Designing a minibinder for a pyridoxamine 5'-phosphate oxidase family protein

The target is a pyridoxamine 5'-phosphate oxidase family protein from Bacteroidota.

Target sequence: MIGELNEEEIEQMLHSQVVGRIGCYAEGRVYVVPITYAYDGQYVYGYTLEGQKIAMMRQNPTICFEIDQFENMFNWKSVIMQGIFEELSGEDQSQAASVMKNRVMPFLQEEHQQVIYRINLVSKSGRFEKK

Starting binder sequence: MTLEEVKEELSEFFELKEANPASMQDYSIMARVVYLVLDYEELKEQLGLDGEITDFDKNVIKPLKKAVGDYFYTH

Folding the sequences together gives this model.
Amino acid sequence: MIGELNEEEIEQMLHSQVVGRIGCYAEGRVYVVPITYAYDGQYVYGYTLEGQKIAMMRQNPTICFEIDQFENMFNWKSVIMQGIFEELSGEDQSQAASVMKNRVMPFLQEEHQQVIYRINLVSKSGRFEKK
Amino acid sequence: MTLEEVKEELSEFFELKEANPASMQDYSIMARVVYLVLDYEELKEQLGLDGEITDFDKNVIKPLKKAVGDYFYTH
């Protein structure tokens, strides 16, 4: 059976997954990379070091965010989202750290320039196959 | 999965990392390691073991966490 995920199923996927993908675009370049994330019901929070995706998202904060749960060719779920990138500072970083505590924080490295960000999800579309 | 089943699978990924370091650049491997590490830490908490740093934590978990961070946070 192939179909569309409803809002509740999309929310369940956002809460359950930890790995996703960001697509970003700036100055004629498209860049797609995997990320780890945590979702609080409103925002997707992430952590990264300075690099290509952050440089591009600072120039153009419109991004695509995708998550999936793949078992095999006949059993999978996928959610594709449009979002707006926001780099966090000050007290907003403390809020993000709280959300990421059990999802992203276990993998953090303290030695480098670190960027904490969130994504404001503008739209979501989910699909599945179950056999 | 039980704590011991999760530890066994994590040990296999650690051995893979040591035998073939390039494997730590594979999305499917690194994604699986993320979920296994999180399961491991959740199971330790549920069993009341989260306050103890074991040899497994130092020798298997720590290197795998570093590999995860290197893969996901440097792009």
């Amino acid at each position: 059976m192939i179909g569309e995920l409803n809002e509740e199923e999309i929310e369940q996927m956002l809460h359950s997954q930890v790995v996703g993908r960001i697509g970003c675009y700036a100055e004629g370049r498209v860049y797609v990379v995997p990320i780890t994330y945590a979702y609080d019901g409103q925002y997707v929070y992430g952590y990264t070091l300075e690099g290509q995706k952050i440089a591009m998202m600072r120039q153009n904060p419109t991004i695509c965010f995708e998550i999936d749960q793949f078992e095999n060719m006949f059993n999978w779920k996928s959610v594709i989202m449009q979002g707006i990138f926001e780099e966090l500072s000050g007290e907003d970083q403390s809020q993000a750290a709280s959300v990421m505590k059990n999802r992203v924080m276990p993998f953090l490295q303290e030695e480098h320039q670190q960027v904490i960000y969130r994504i404001n999800l503008v739209s979501k579309s989910g699909r599945f196959e179950k056999k | 999965m039980t704590l011991e089943e999760v530890k066994e699978e994590l040990s296999e990924f650690f051995e893979l990392k040591e035998a073939n370091p390039a494997s730590m650049q594979d999305y499917s491997i690194m994604a699986r390691v993320v979920y296994l590490v999180l399961d491991y830490e959740e199971l330790k908490e549920q069993l009341g073991l989260d306050g103890e740093i074991t040899d497994f934590d130092k020798n298997v978990i720590k290197p795998l966490k570093k590999a995860v961070g290197d893969y996901f946070y440097t792009h």

All structures and effects on binding described here are computed predictions, not measurements.

1. What does L38K, in the binder's third helix, do to the starting design? It is expected to reduce affinity. Leucine lies against target V18, R103, P106 and F107, whereas lysine keeps only V18. Binder K65 also loses target F107, and other contacts shift. A charged side chain probably makes a poor partner for this largely nonpolar patch, especially near the like charge of R103. The starting design remains the running best.

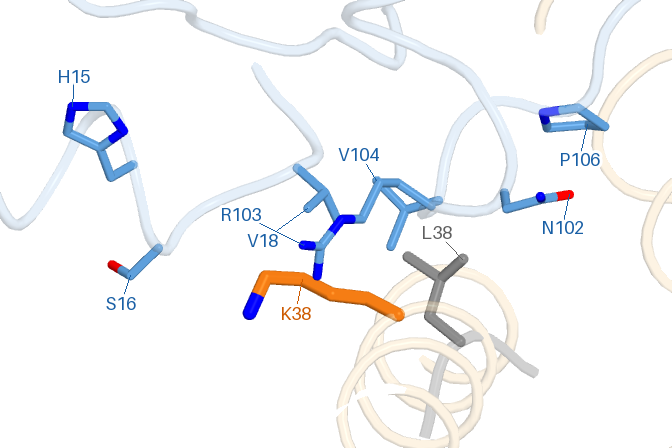
L38K near target V18, R103 and P106, with the old side chain gray, the new one orange and the target's residues blue. Each close-up shows one of several predicted models, with close polar atoms joined by dashes; some don't hold up in repeat predictions, and the text doesn't count them.

2. How does Y73R, in the binder's C-terminal loop, fare? It comes out behind in the prediction. Tyrosine hydrogen-bonds to target T36 and rests against Y47, T48, F107 and L108. Arginine preserves the backbone hydrogen bonds to T48 and L49, but its side chain meets target L49 and H112 instead. Leaving the ring's hydrophobic site empty is the likely cost, and Y73 stays.

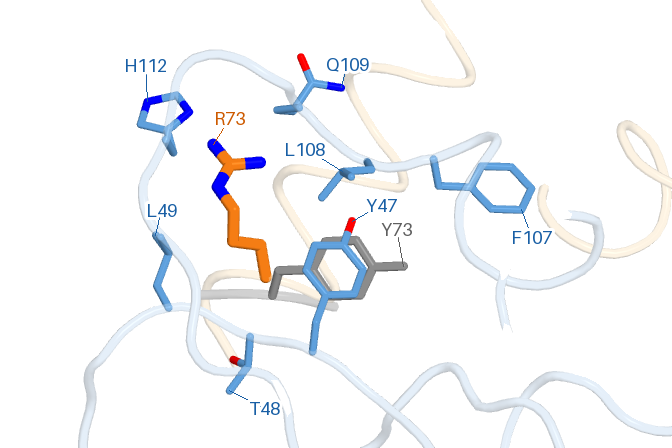
Y73R with target Y47, T48, L49, F107, L108 and H112.

3. What follows from V34N in the third helix? It is predicted to diminish binding sharply. Valine sits among target V18, V19 and F107. With asparagine, the binder cannot be placed reliably on the target, so there are no new contacts to interpret. A plausible reason is that an amide needs hydrogen-bond partners, which these nonpolar side chains cannot supply. V34 is kept.

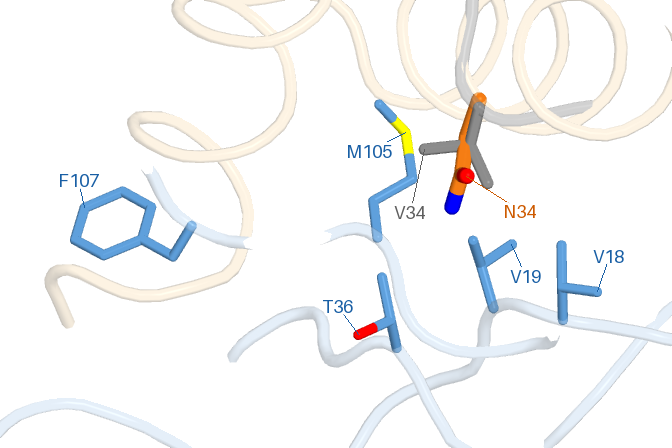
V34N beside target V18, V19 and F107.

4. Where does L38W stand against the running best? It scores below it. Tryptophan retains leucine's contacts with target V18 and R103 and reaches S16, but gives up P106 and F107. The broad indole is hydrophobic, yet it apparently cannot follow the surface that the smaller, branched leucine covers. The substitution is dropped.

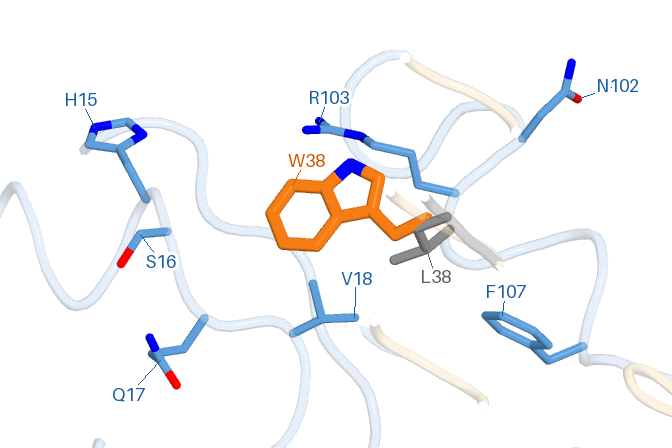
L38W with target S16, V18, R103 and F107.

5. What is the effect of V68E, in the binder's fourth helix? It is expected to reduce affinity. Valine touches the ring of target F107, while glutamate makes no consistent contact with the target. The design probably pays for losing nonpolar cover on that ring, and a new contact between binder H75 and target V33 does not make up the difference. V68 remains.

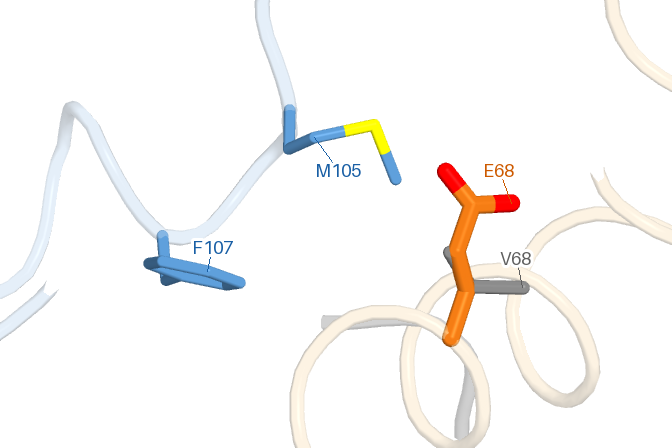
V68E near target M105 and F107.

6. How does L38F compare with the running best? It comes out behind in the prediction. Phenylalanine touches target V18 and R103 but misses P106 and F107, although binder V34 picks up target T36. Lysine, tryptophan and phenylalanine all lose this same pair of target residues. That suggests leucine suits position 38 through its shape as well as its hydrophobicity, and it is retained.

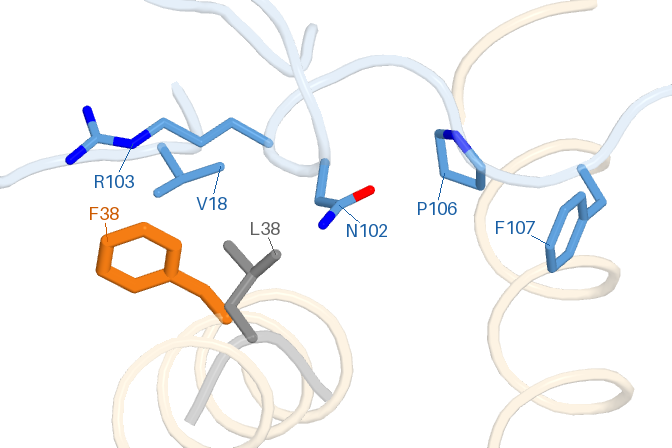
L38F with target V18, R103, P106 and F107.

7. What happens with F72T, at the end of the fourth helix? The variant scores far below the running best. Phenylalanine spreads across target V19, P34, I35 and T36, all in strands. Threonine merely grazes P34, I35, T36, T48 and K53, and binder Y27 loses its hydrogen bond to target R21. A short, polar side chain seems unable to replace the ring's broad contact, so F72 stays.

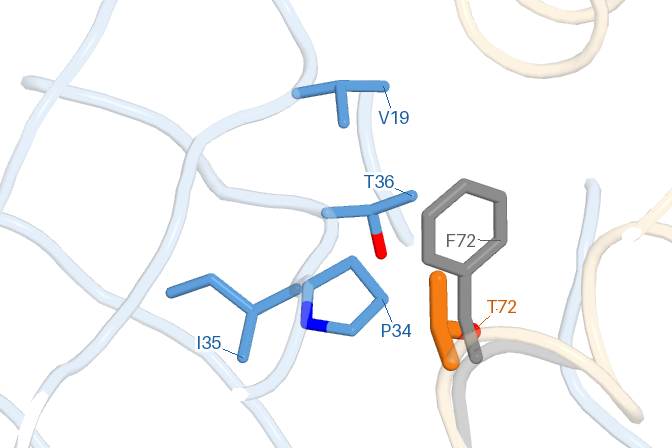
F72T with target V19, P34, I35 and T36.

8. What does V34A do in the third helix? It is predicted to diminish binding. Alanine still touches target F107 but falls short of V18 and V19, and neighboring binder Y35 also loses its hold on V19. New contacts at binder Y73 and H75 do not compensate. The penalty is milder than with asparagine, suggesting that this site tolerates a smaller nonpolar group better than a polar one. Valine is kept.

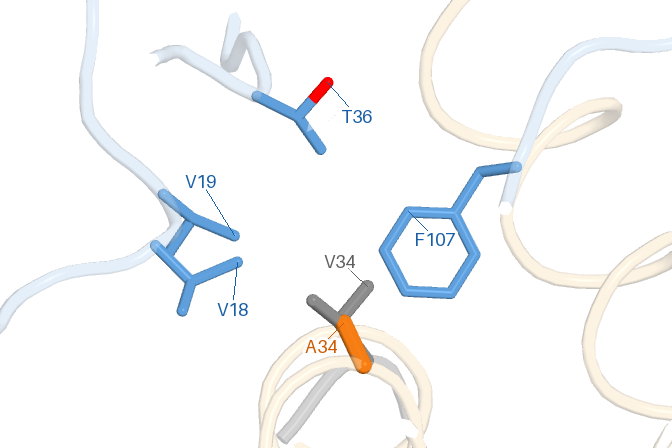
V34A beside target V18, V19 and F107.

9. How does Y73F fare in the C-terminal loop? It is expected to enhance affinity. Removing the hydroxyl ends the hydrogen bond to target T36, but the ring keeps Y47, T48, F107 and L108 and adds V104. The backbone hydrogen bonds to T48 and L49 survive. Elsewhere, binder H75 gains target V33, while binder Y27 loses its hydrogen bond to R21 and Y35 lets go of V19. Taken with the arginine result, this suggests that the site favors a nonpolar ring and has little need of the hydroxyl. The Y73F design becomes the running best.

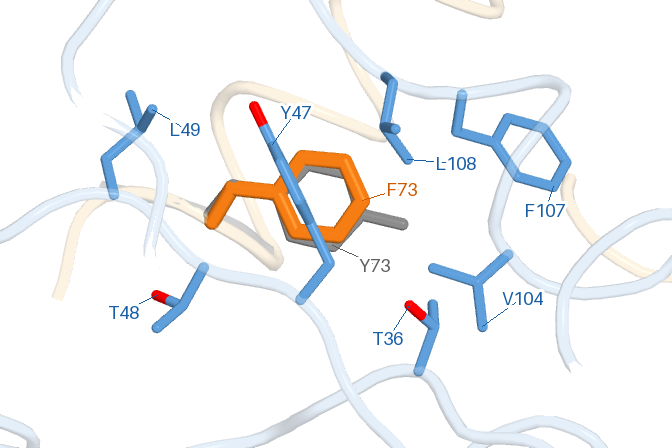
Y73F with target T36, Y47, V104, F107 and L108.

10. With F73 in place, what comes of Y27Q in the third helix? It is predicted to diminish binding greatly. Tyrosine lies across target V19, G20, R21 and P34. Glutamine touches and hydrogen-bonds to R21 but leaves the rest, and binder V34 loses target V19 too. The hydrogen bond appears to be poor compensation for the surface that the flat ring covered. Y27 is retained.

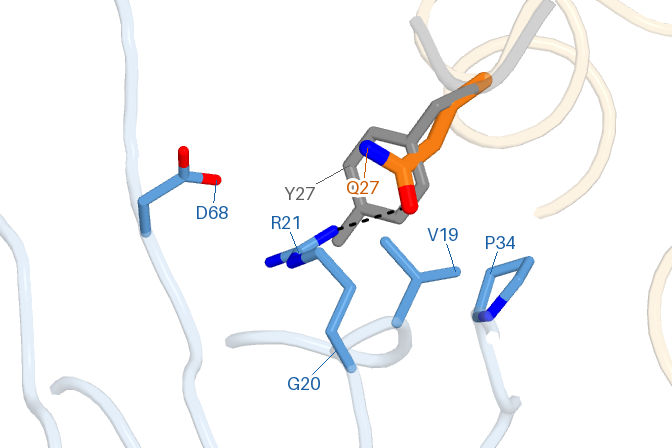
Y27Q with target V19, G20, R21 and P34.

11. What is the effect of K65E in the fourth helix? The variant scores below the running best. Lysine rests against target P106 and F107, whereas glutamate reaches only F107, though binder Y35 regains target V19. No salt bridge is lost, so lysine's value may lie in its long hydrocarbon stem. This substitution changes both length and charge, however, and cannot separate their effects. K65 stays.

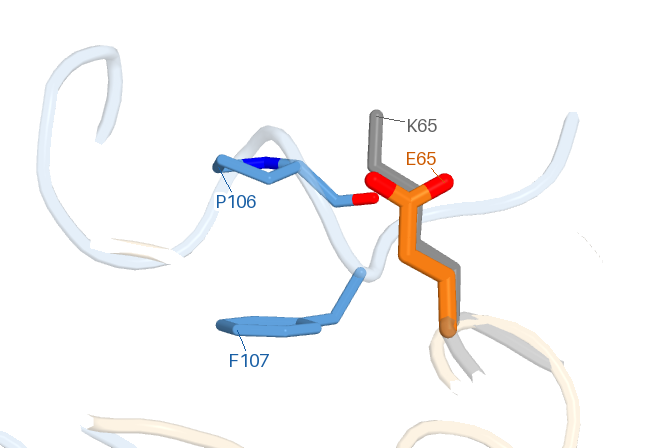
K65E beside target P106 and F107.

12. How does Y27E compare with the running best? It comes out behind in the prediction. Glutamate forms a salt bridge with target R21 and touches P34, but abandons tyrosine's contacts with V19 and G20. The charge pair and the retained P34 contact may explain why the loss is smaller than with glutamine. Even so, they seem to be worth less than the ring, and the substitution is set aside.

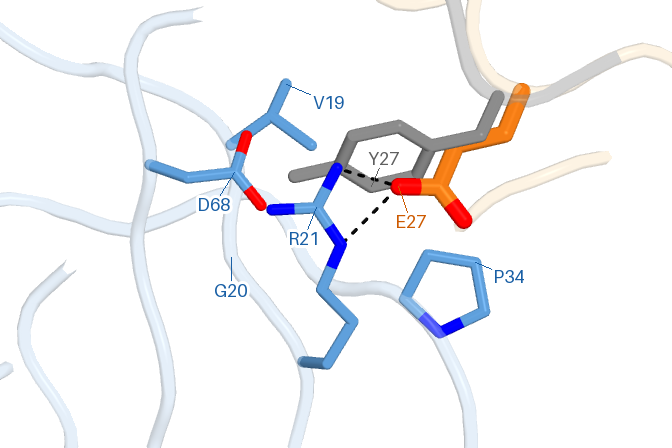
Y27E with target V19, G20, R21 and P34.

13. And what about Y27F at the same position? It scores about level with the running best. Phenylalanine covers target V19, G20, R21 and P34 just as tyrosine does. Read alongside glutamine and glutamate, this points to the aromatic ring as the useful part, with the hydroxyl adding little. Since there is no predicted gain, Y27 remains.

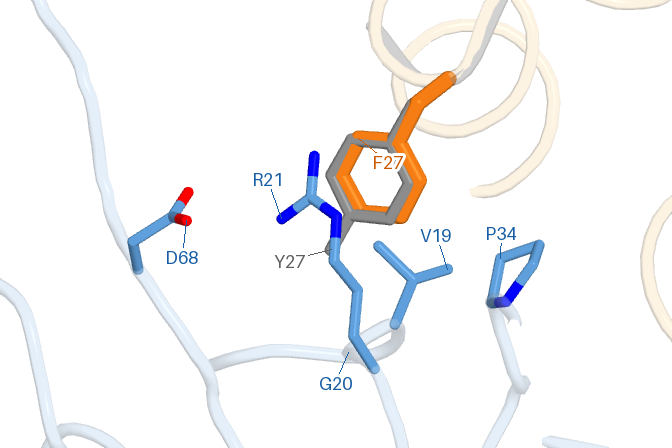
Y27F with target V19, G20, R21 and P34.

14. What does F72I do in the fourth helix? It is expected to reduce affinity substantially. Isoleucine holds target I35 and T36 but loses V19 and P34. Binder M30 picks up those residues and Y35 regains a hydrogen bond to the V19 backbone, while binder L38 loses target R103. Because nonpolar isoleucine and polar threonine both do so poorly, position 72 probably depends on the reach and flat shape of phenylalanine, which is kept.

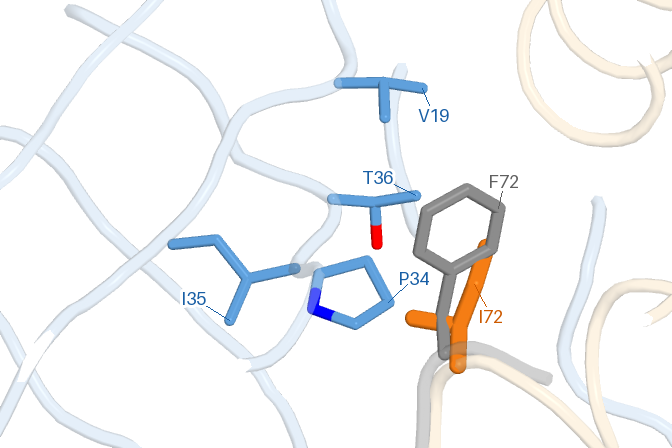
F72I with target V19, P34, I35 and T36.

15. What follows from Y71K, also in the fourth helix? It comes out far behind in the prediction. Tyrosine leans on target P34, and the lysine variant yields no trustworthy binding arrangement. Aromatic rings often stack well against proline, which a flexible, charged chain would do poorly. Still, this modest contact does not by itself explain so large an effect. Y71 stays.

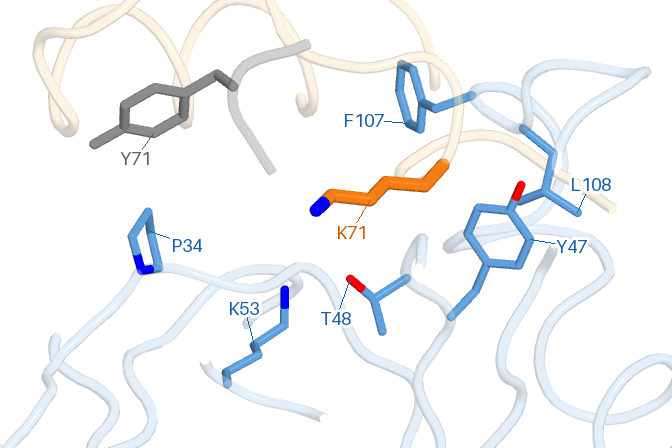
Y71K laid onto the earlier design's pose, with target P34, T48 and K53.

16. How does Y71A fare? It is predicted to diminish binding severely. Alanine loses target P34 and finds no lasting contact of its own. Binder M30 now touches P34 and Y27 hydrogen-bonds to the target's V19 backbone, without rescuing the design. Since alanine carries no charge, loss of the tyrosine side chain is the likelier common cause here and with lysine. It may also brace neighboring binder residues, though the target contacts cannot show this. Y71 is retained.

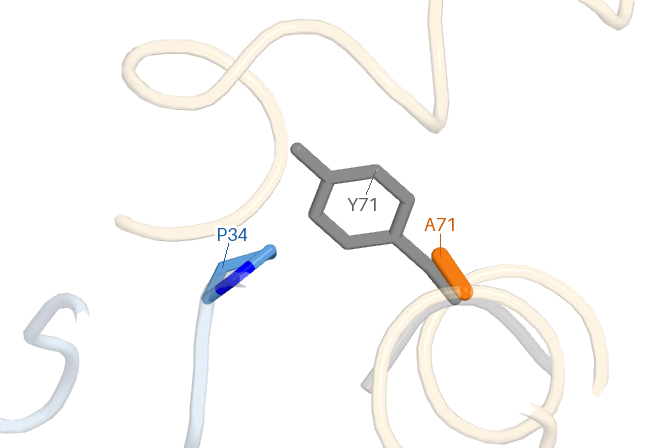
Y71A beside target P34.

17. What is the effect of G69F in the fourth helix? It is predicted to boost binding. Glycine only brushes target F107 and Q109, while phenylalanine settles against the loop residues L49, L108 and Q109. Nearby, binder K65 gains a hydrogen bond to the target's P106 backbone, K66 rests against Q109, and F73 trades side-chain contact with T48 for T36. The ring probably helps by covering leucines that glycine could not reach, and replacing glycine may also steady the helix. The running best now carries Y73F+G69F.

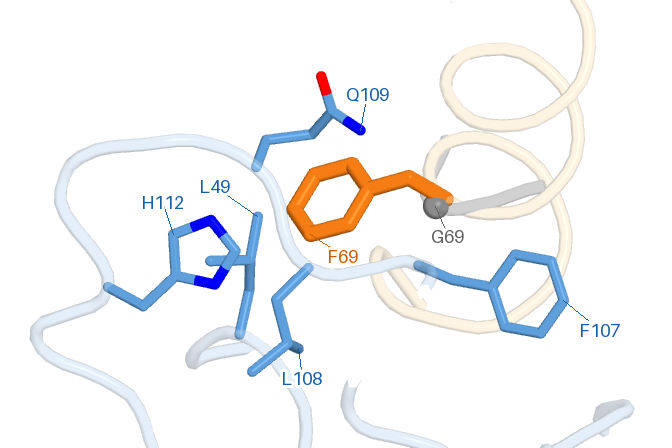
G69F with target L49, F107, L108 and Q109.

18. What does F69K do to this design? The variant scores far below the running best. Lysine keeps target L108 and forms a salt bridge with E111, but loses L49 and Q109. Binder K65 also parts from target P106, and K66 no longer rests against Q109. As at position 27, a salt bridge appears to be a poor trade for a well-seated ring. F69 is kept.

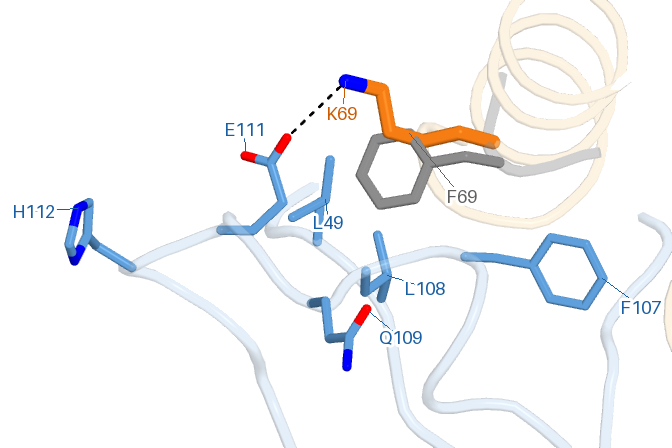
F69K with target L49, L108, Q109 and E111.

The best design overall carries Y73F+G69F. It comes out far ahead of the starting design in the prediction, and its interface is modelled with confidence.

Final binder sequence: MTLEEVKEELSEFFELKEANPASMQDYSIMARVVYLVLDYEELKEQLGLDGEITDFDKNVIKPLKKAVFDYFFTH

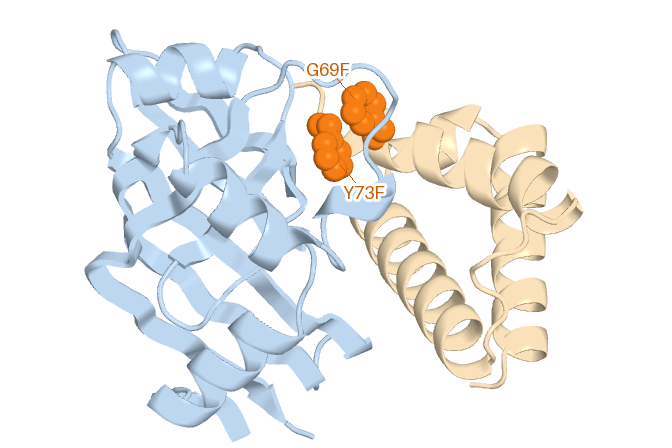
The final complex, with the target pale blue, the binder pale orange and the side chains that differ from the start shown as orange spheres.

For this target, the predictions favor a largely hydrophobic interface built on aromatic rings. Binder position 27 takes tyrosine or phenylalanine over target V19, G20, R21 and P34. Binder Y71 and F72 work on the same strand surface around P34, and every replacement tried for either carries a large predicted cost. Phenylalanine is favored at binder position 73, against target Y47, V104, F107 and L108, and at position 69, against L49, L108 and Q109.

Around target V18 and F107, the predictions favor fitted aliphatic side chains: valine at binder positions 34 and 68 and leucine at 38, with the long K65 reaching target P106. Binder Y35, V37, K66 and H75 also touch the target, but were never varied, so their preferences are unknown.

The predictions argue against putting charged or polar groups in place of these hydrophobic contacts, even when a salt bridge or hydrogen bond results. They also disfavor shrinking V34, placing a bulky ring at 38, putting glutamate at 65, or giving up the rings at 27, 69, 71, 72 and 73.